The starting design was a 92-residue minibinder that laid one strand and one helix against its target, a STAS/SEC14 domain-containing protein from Flammeovirga.

Target: MKFNQIYKSDFQEIGYNESYQIIKSTWNTPINLSEKIYRQELNQYFDILKQTTPKNVLVDAVKAYYQILPETQEWMQKRSFEIHKEVNLKKMAWLVSSDLFSQMTFDQAIENLNEVVEFQLKYFDDLDDAQNWLK

Starting design: MEKVEYLLRVKDKKPDGVVDFVVHIIADDDEEAKVRIGKHIANSILYVKNLEEQGYKAEAYFDPEKGSLTFYLYKDGKKEIELELIVKKVEN

Predicted starting complex, target first:
Amino acid sequence: MKFNQIYKSDFQEIGYNESYQIIKSTWNTPINLSEKIYRQELNQYFDILKQTTPKNVLVDAVKAYYQILPETQEWMQKRSFEIHKEVNLKKMAWLVSSDLFSQMTFDQAIENLNEVVEFQLKYFDDLDDAQNWLK
Amino acid sequence: MEKVEYLLRVKDKKPDGVVDFVVHIIADDDEEAKVRIGKHIANSILYVKNLEEQGYKAEAYFDPEKGSLTFYLYKDGKKEIELELIVKKVEN
Repeated sequence: MKFNQIYKSDFQEIGYNESYQIIKSTWNTPINLSEKIYRQELNQYFDILKQTTPKNVLVDAVKAYYQILPETQEWMQKRSFEIHKEVNLKKMAWLVSSDLFSQMTFDQAIENLNEVVEFQLKYFDDLDDAQNWLK
Repeated sequence: MEKVEYLLRVKDKKPDGVVDFVVHIIADDDEEAKVRIGKHIANSILYVKNLEEQGYKAEAYFDPEKGSLTFYLYKDGKKEIELELIVKKVEN
């Protein structure tokens, strides 16, 4: 499956597969990433979702080592609910982080998102498994 | 070419919150799934080791019939954290 790159920074790459209507967001975040930069990257993700209105999202967090602080989890929660609902998301596949601390903060940050927005959420440890589920 | 599916449930109970999520592992056979599960177990051990460096004392319990590995983390004699990994094969 191929994704056309539409955004790239030091910390996130976002690609779009128009045929399957999948946004793939790949995170590469150090443990010491600043909260300000993390929030900027999240806003890029949200802006791109609004621009592309994908059916499904693949989050690749394998190299995401930033641990989301409780205040940042709260900051992002309302915006996350609004945007994912606005684009009428159907499925989100999440490639879990290699770092359990980070992954736990990601799970906390998206707690109840798929119930509020009514989309399917699954966690995977393999890219092909995640992509096959989203097709 | 029928694949196998395993569920790895991760439950972490802390004073500041509870984490509970499921990783879906779809593999060509049981041996591949077990290798991938082993990597998740190794990551959980690194997590526990980091907590020990912060002053926690860890106890580990393995229940092969339940398919679970549980870590209890104590600080000042009080159980503060419980991490449980539960492996289950999906039957069709």

The binder's second strand paired with a target strand through a backbone hydrogen bond between binder His24 and target Tyr123. Along that strand, Val19, Phe21, Val23 and Ile26 covered a stretch from the target's Met104 helix to its Phe124 and Asp129. On the binder's first helix, Arg36 and His40 faced the target's acidic Asp125, Asn43 hydrogen-bonded to the backbone of target Ser98, and Tyr47, Asn50 and Leu51 met a hydrophobic patch around target Phe101.

All structures and effects on binding described here were computed, not measured. Each design was made from the best one so far, called the parent, and every edit was to the binder.

The first design changed valine 19 to lysine in the second strand, and the variant was predicted to bind less strongly. Valine had rested against the target's Met104, Asp107 and Gln108. Lysine hydrogen-bonded to the Met104 backbone and reached Thr105, but left Asp107 despite their opposite charges. Binder Tyr47 also lost target Leu100 and Met104, so the long side chain may have disturbed the fit nearby.

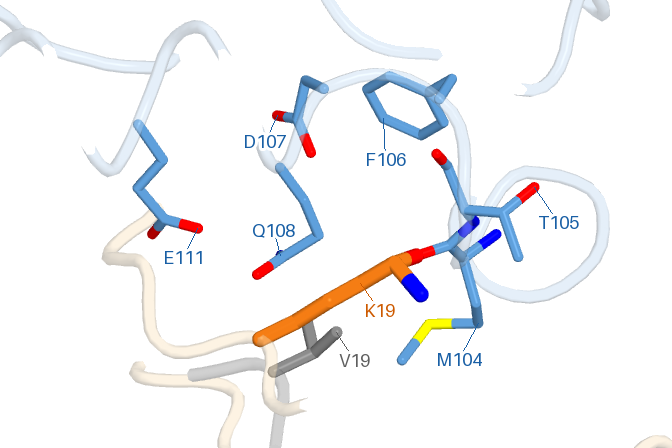
Valine 19 to lysine near target Met104, Asp107 and Gln108, with the old side chain gray, the new one orange and target residues blue. In every panel, a dashed line is a polar contact in that particular model; the text follows the consensus of the predictions, so the two can differ.

Next came lysine 14 to aspartate in the first strand, with valine 23 to asparagine in the second. The model indicated a much weaker interface and could not place the binder reliably. Lys14 had only grazed target Met104, whereas Val23 had sat against target Tyr123 and Phe124. A polar amide may suit that aromatic surface poorly, though the charge reversal could also have contributed.

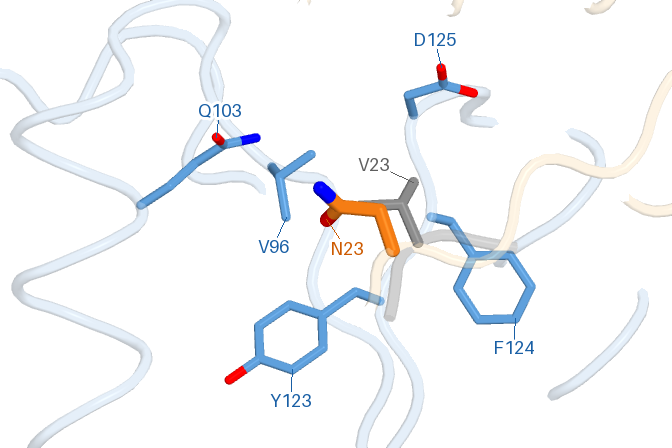
Valine 23 to asparagine, with target Tyr123, Phe124 and Asp125.

Compared with the parent, isoleucine 25 to arginine, in the second strand, was expected to bind far worse. Isoleucine had lain at the fringe of target Asp125 and Asp129, so a positive charge might have seemed attractive, yet no dependable binding mode emerged. Such slight contacts did not explain the result; arginine may have disrupted the binder's own packing.

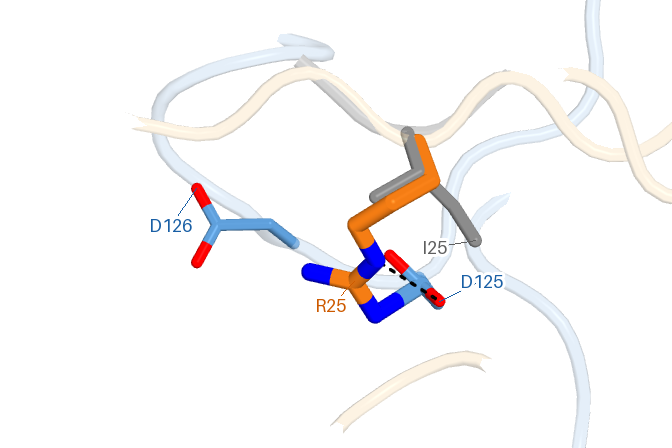
Isoleucine 25 to arginine, near target Asp125 and Asp126.

Arginine 36 to leucine and asparagine 50 to histidine altered the first helix together. The variant was predicted to bind much less strongly, and its position on the target became uncertain. Arg36 had formed salt bridges with target Asp125 and Asp129, which leucine cannot do. That was a plausible cause, although Asn50, which had touched target Phe101, changed too.

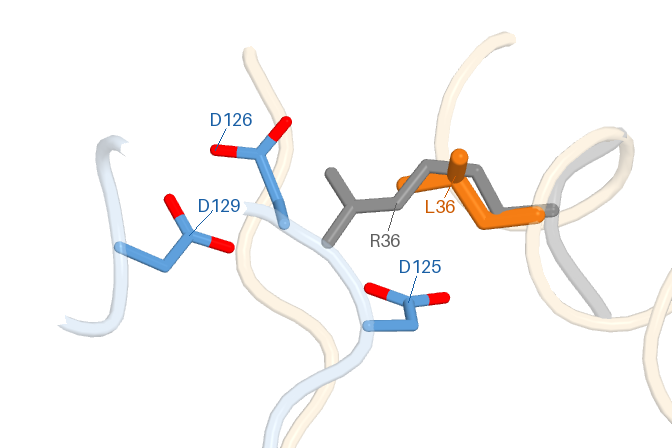
Arginine 36 to leucine, laid onto the parent's pose beside target Asp125, Asp126 and Asp129.

In the same helix, arginine 36 to histidine with histidine 40 to asparagine greatly weakened the modelled interface. Both new residues hydrogen-bonded to target Asp125, but the salt bridges were gone, as was the backbone hydrogen bond from binder Ile26 to target Asp129. Shorter, largely neutral side chains apparently could not replace the original pair at this acidic patch.

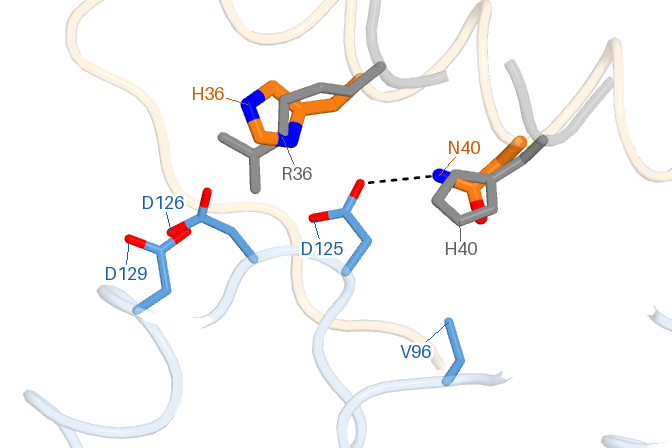
Arginine 36 to histidine and histidine 40 to asparagine, with target Asp125, Asp126 and Asp129.

Against the parent, valine 19 to histidine was computed to bind worse. Like lysine at this strand position, histidine hydrogen-bonded to the backbone of target Met104 and kept Gln108, while giving up Asp107. The added hydrogen bond seemingly did not make up for valine's closer fit.

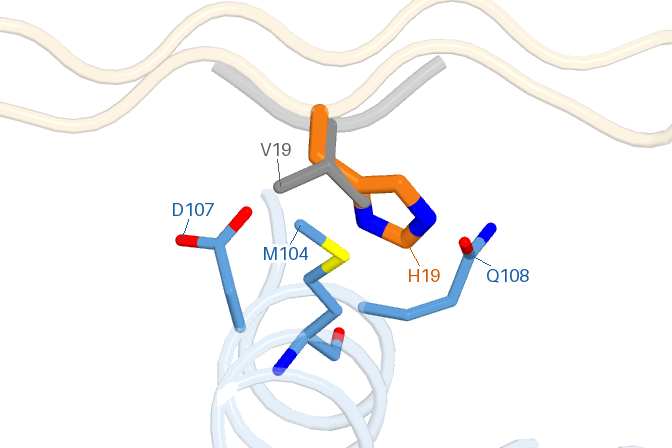
Valine 19 to histidine, with target Met104, Asp107 and Gln108.

The design combining valine 19 to methionine and isoleucine 26 to arginine, both in the second strand, was predicted to bind far less strongly. Methionine kept target Met104 and Asp107 but lost Gln108. Arginine retained the backbone hydrogen bond to target Asp129, yet formed no salt bridge and lost isoleucine's contact with Phe124. Binder Val23 also left target Tyr123, suggesting a looser fit along the strand, for which either edit could have been responsible.

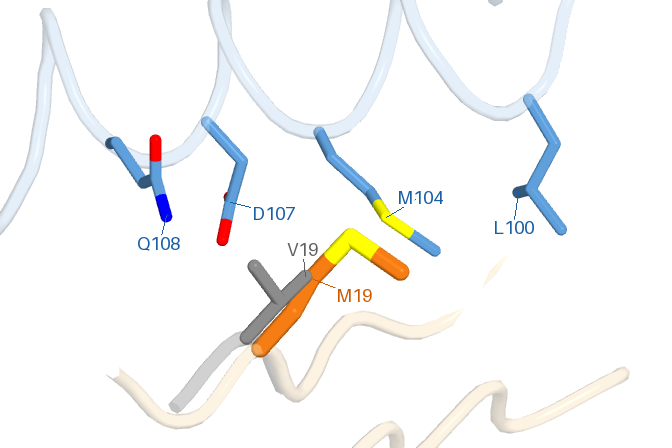
Valine 19 to methionine, with target Leu100, Met104, Asp107 and Gln108.

In the model, aspartate 12 to glutamate, in the first strand, left the interface about as strong as before. Both residues leaned on target Met104. Glutamate kept the charge and added a methylene without finding a new partner, and the parent was retained.

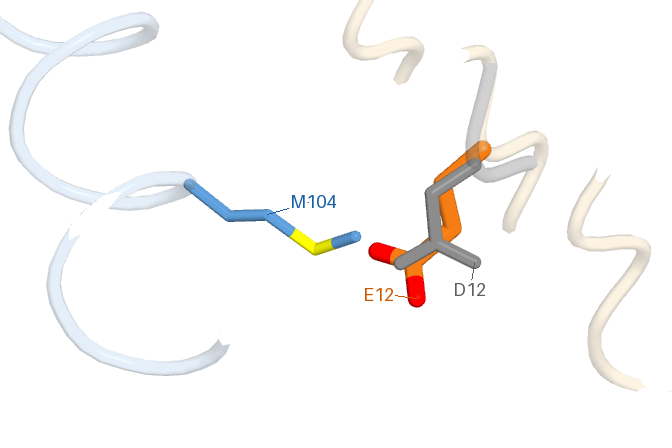
Aspartate 12 to glutamate, beside target Met104.

Aspartate 20 to tyrosine in the second strand, with arginine 36 to threonine in the first helix, was expected to bind far worse than the parent. No convincing complex formed. Asp20 had only skimmed target Asp107, while threonine was too short and lacked the charge to bridge target Asp125 and Asp129. Losing arginine was again a likely explanation, but the tyrosine could not be excluded.

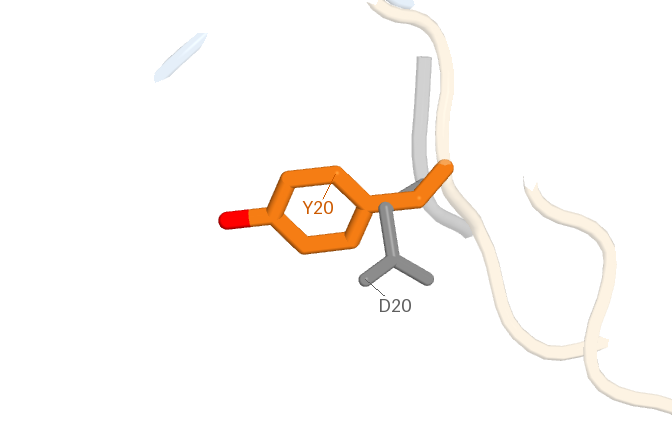
Aspartate 20 to tyrosine, laid onto the parent's pose, with no target residue close enough to draw.

The histidine 24 to tyrosine variant, edited in the second strand, was predicted to bind more strongly. Tyrosine kept the backbone hydrogen bond with target Tyr123 and lay against Lys122 and Phe124, just as histidine had. With the partners unchanged, the larger ring may simply have covered the lysine's aliphatic stem and the phenylalanine better. Tyrosine also favors a strand conformation. This design became the parent.

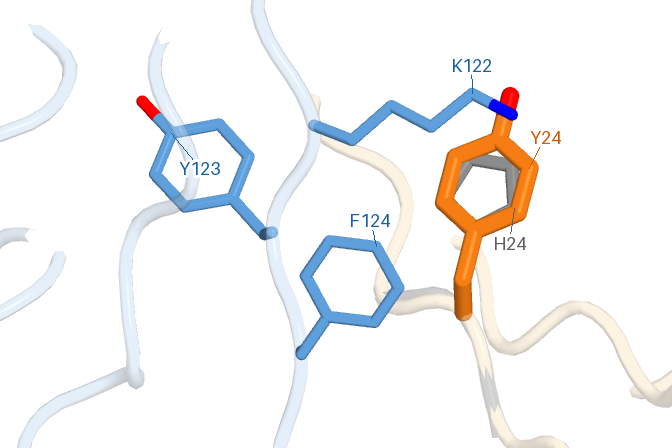
Histidine 24 to tyrosine, with target Lys122, Tyr123 and Phe124.

Valine 22 to tyrosine, in the same strand, left the modelled interface essentially intact. Old and new side chains alike only brushed target Tyr123, so the ring apparently added little useful surface. The edit was not carried forward.

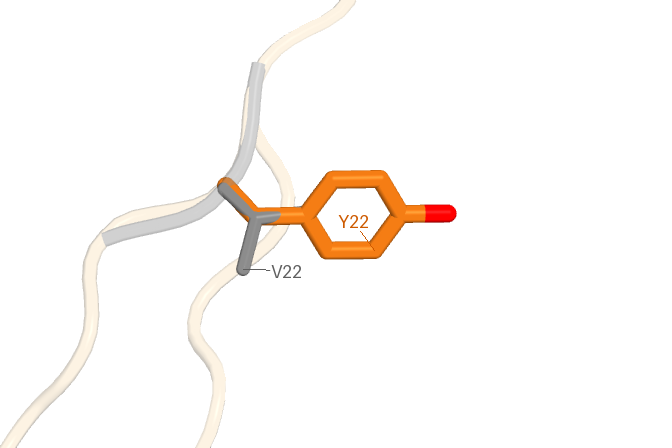
Valine 22 to tyrosine, with no target residue close enough to draw.

Relative to the parent, valine 19 to isoleucine with isoleucine 25 to leucine was computed to bind worse. Both were conservative changes in the second strand. Leu25 moved into firmer contact with target Asp125, a poor chemical partner for it, while Ile19 kept target Met104 and Gln108 but lost Asp107. That loss echoed lysine and histidine at position 19, though the pairing left the cause open.

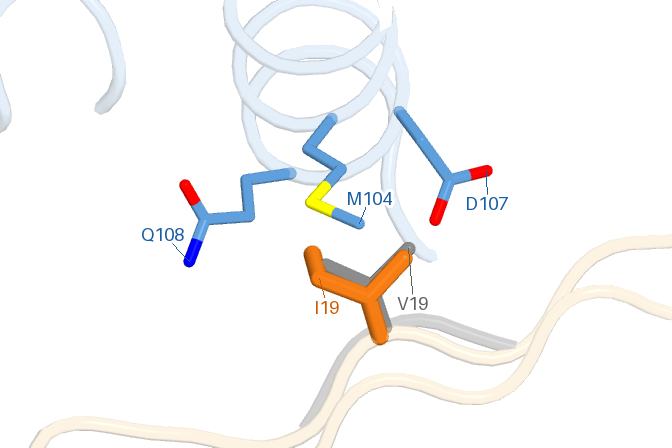
Valine 19 to isoleucine, with target Met104, Asp107 and Gln108.

Tyrosine 47 to glutamate in the first helix came with leucine 83 to lysine in the fifth strand, and the variant was predicted to bind less strongly. In the parent, Tyr47 had covered target Leu100, Phe101 and Met104, and Leu83 had touched Leu100. Their replacements merely grazed target Ser102. The binder shifted, gaining other contacts with Phe101 while its Asp12 lost Met104 and its Val19 lost Asp107 and Gln108. Charged side chains probably suited this hydrophobic patch poorly.

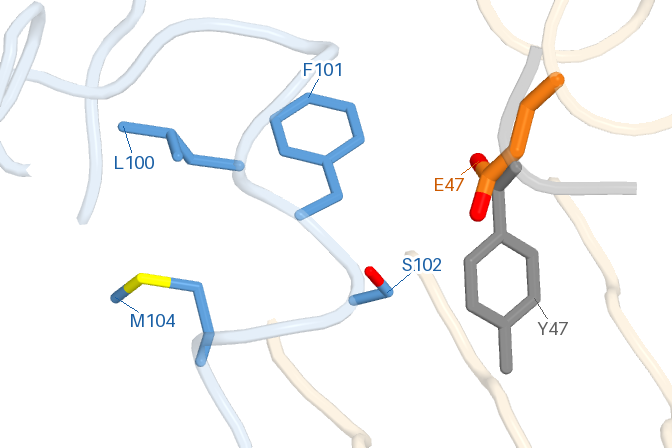
Tyrosine 47 to glutamate, with target Leu100, Phe101, Ser102 and Met104.

The model indicated that asparagine 50 to tryptophan, in the first helix, weakened the interface. Asparagine had touched target Phe101, but tryptophan found no lasting partner. Binder Leu51, Leu83 and Val19 also lost target Phe101, Leu100 and Asp107, respectively. The bulky ring may have unsettled its neighbors instead of stacking on the phenylalanine.

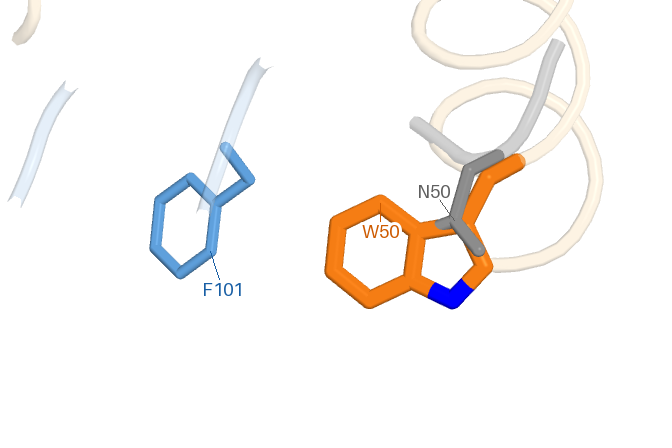
Asparagine 50 to tryptophan, beside target Phe101.

Valine 19 to histidine was then tried on the parent carrying Tyr24, and was expected to bind worse. Histidine again hydrogen-bonded to the backbone of target Met104, but this time lost Gln108 as well as Asp107. The preference for valine thus held in both backgrounds.

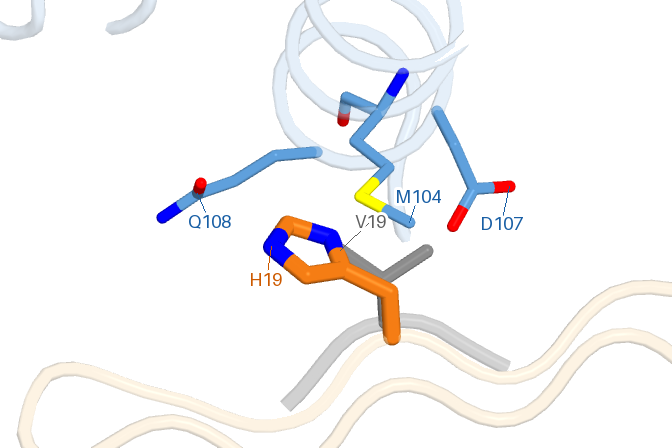
Valine 19 to histidine in the Tyr24 background, with target Met104, Asp107 and Gln108.

The design with lysine 14 to arginine in the first strand and serine 44 to alanine in the first helix was predicted to bind more strongly. Position 14 traded a glancing contact with target Met104 for one with Phe101, position 44 stayed at the margin of target Leu100, and binder Asn50 and Leu51 lost Phe101. These contacts did not explain the gain. Alanine favors helices and may have suited the nonpolar surroundings, but neither edit was tested alone. Both were carried into the new parent.

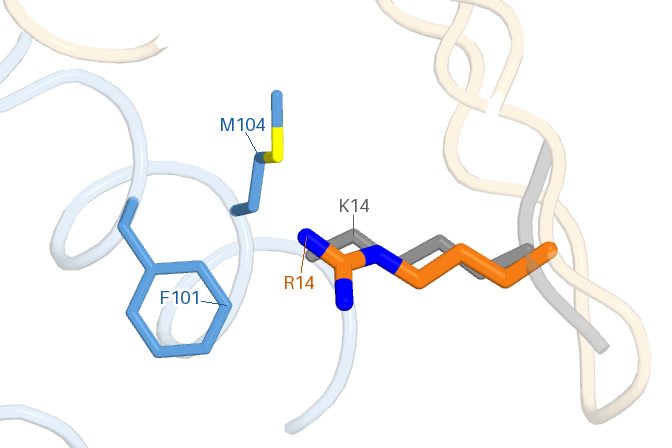
Lysine 14 to arginine, with target Phe101 and Met104.

Arginine 14 to histidine in the first strand, with arginine 36 to glutamine in the first helix, sharply weakened the modelled interface and left the binder without a reliable placement. Arg14 had been peripheral to target Phe101, whereas Arg36 had held target Asp125 and Asp129. Glutamine can donate hydrogen bonds but has no charge, so the missing salt bridges were the likelier cause.

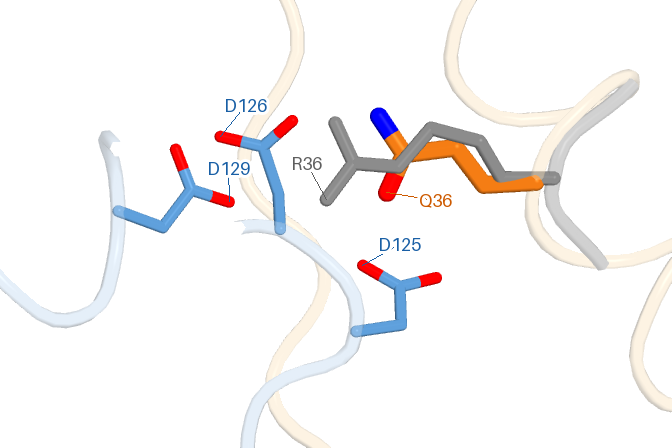
Arginine 36 to glutamine, laid onto the parent's pose beside target Asp125, Asp126 and Asp129.

Valine 10 to leucine with arginine 14 to lysine, both in the first strand, was computed to bind worse than the parent. Leucine reached target Leu100, which valine had only approached, but binder Leu83 lost that same partner. Lys14 returned to the edge of target Met104, and binder Asn50 regained target Phe101. The two leucines may have competed for space, or the return to lysine may have mattered; this design could not distinguish them.

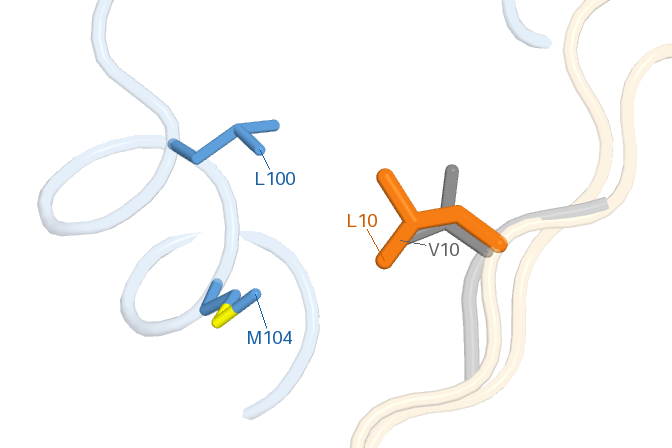
Valine 10 to leucine, with target Leu100 and Met104.

The best design overall therefore carried histidine 24 to tyrosine, lysine 14 to arginine and serine 44 to alanine. Its interface was modelled with confidence, and it was predicted to bind far better than the starting design.

Final design: MEKVEYLLRVKDKRPDGVVDFVVYIIADDDEEAKVRIGKHIANAILYVKNLEEQGYKAEAYFDPEKGSLTFYLYKDGKKEIELELIVKKVEN

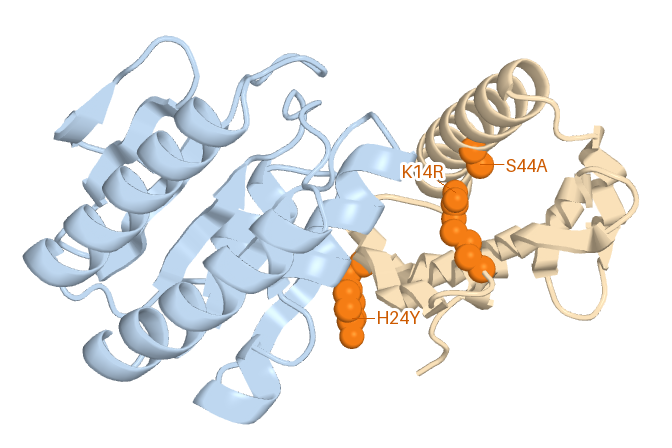
The final complex, with the target pale blue, the binder pale orange and the side chains that differ from the start shown as orange spheres.

For this target, the predictions favored a binder strand paired with target Tyr123, with tyrosine at position 24 against target Lys122 and Phe124. They favored keeping hydrophobic residues at binder positions 21, 23 and 26, isoleucine at 25, and compact valine at 19, where no replacement kept target Met104, Asp107 and Gln108 together. Target Asp125 and Asp129 appeared to need binder Arg36, supported by His40: every design lacking that arginine fared far worse, although each carried a second edit. The target's Leu100, Phe101 and Met104 patch was best served by binder Tyr47 and Leu83, with Arg14 and Ala44 favored as a pair at its rim. The changes to avoid were charges facing that patch, tryptophan at 50, larger side chains at 19, and arginine placed at 25 or 26 merely because target aspartates lay nearby.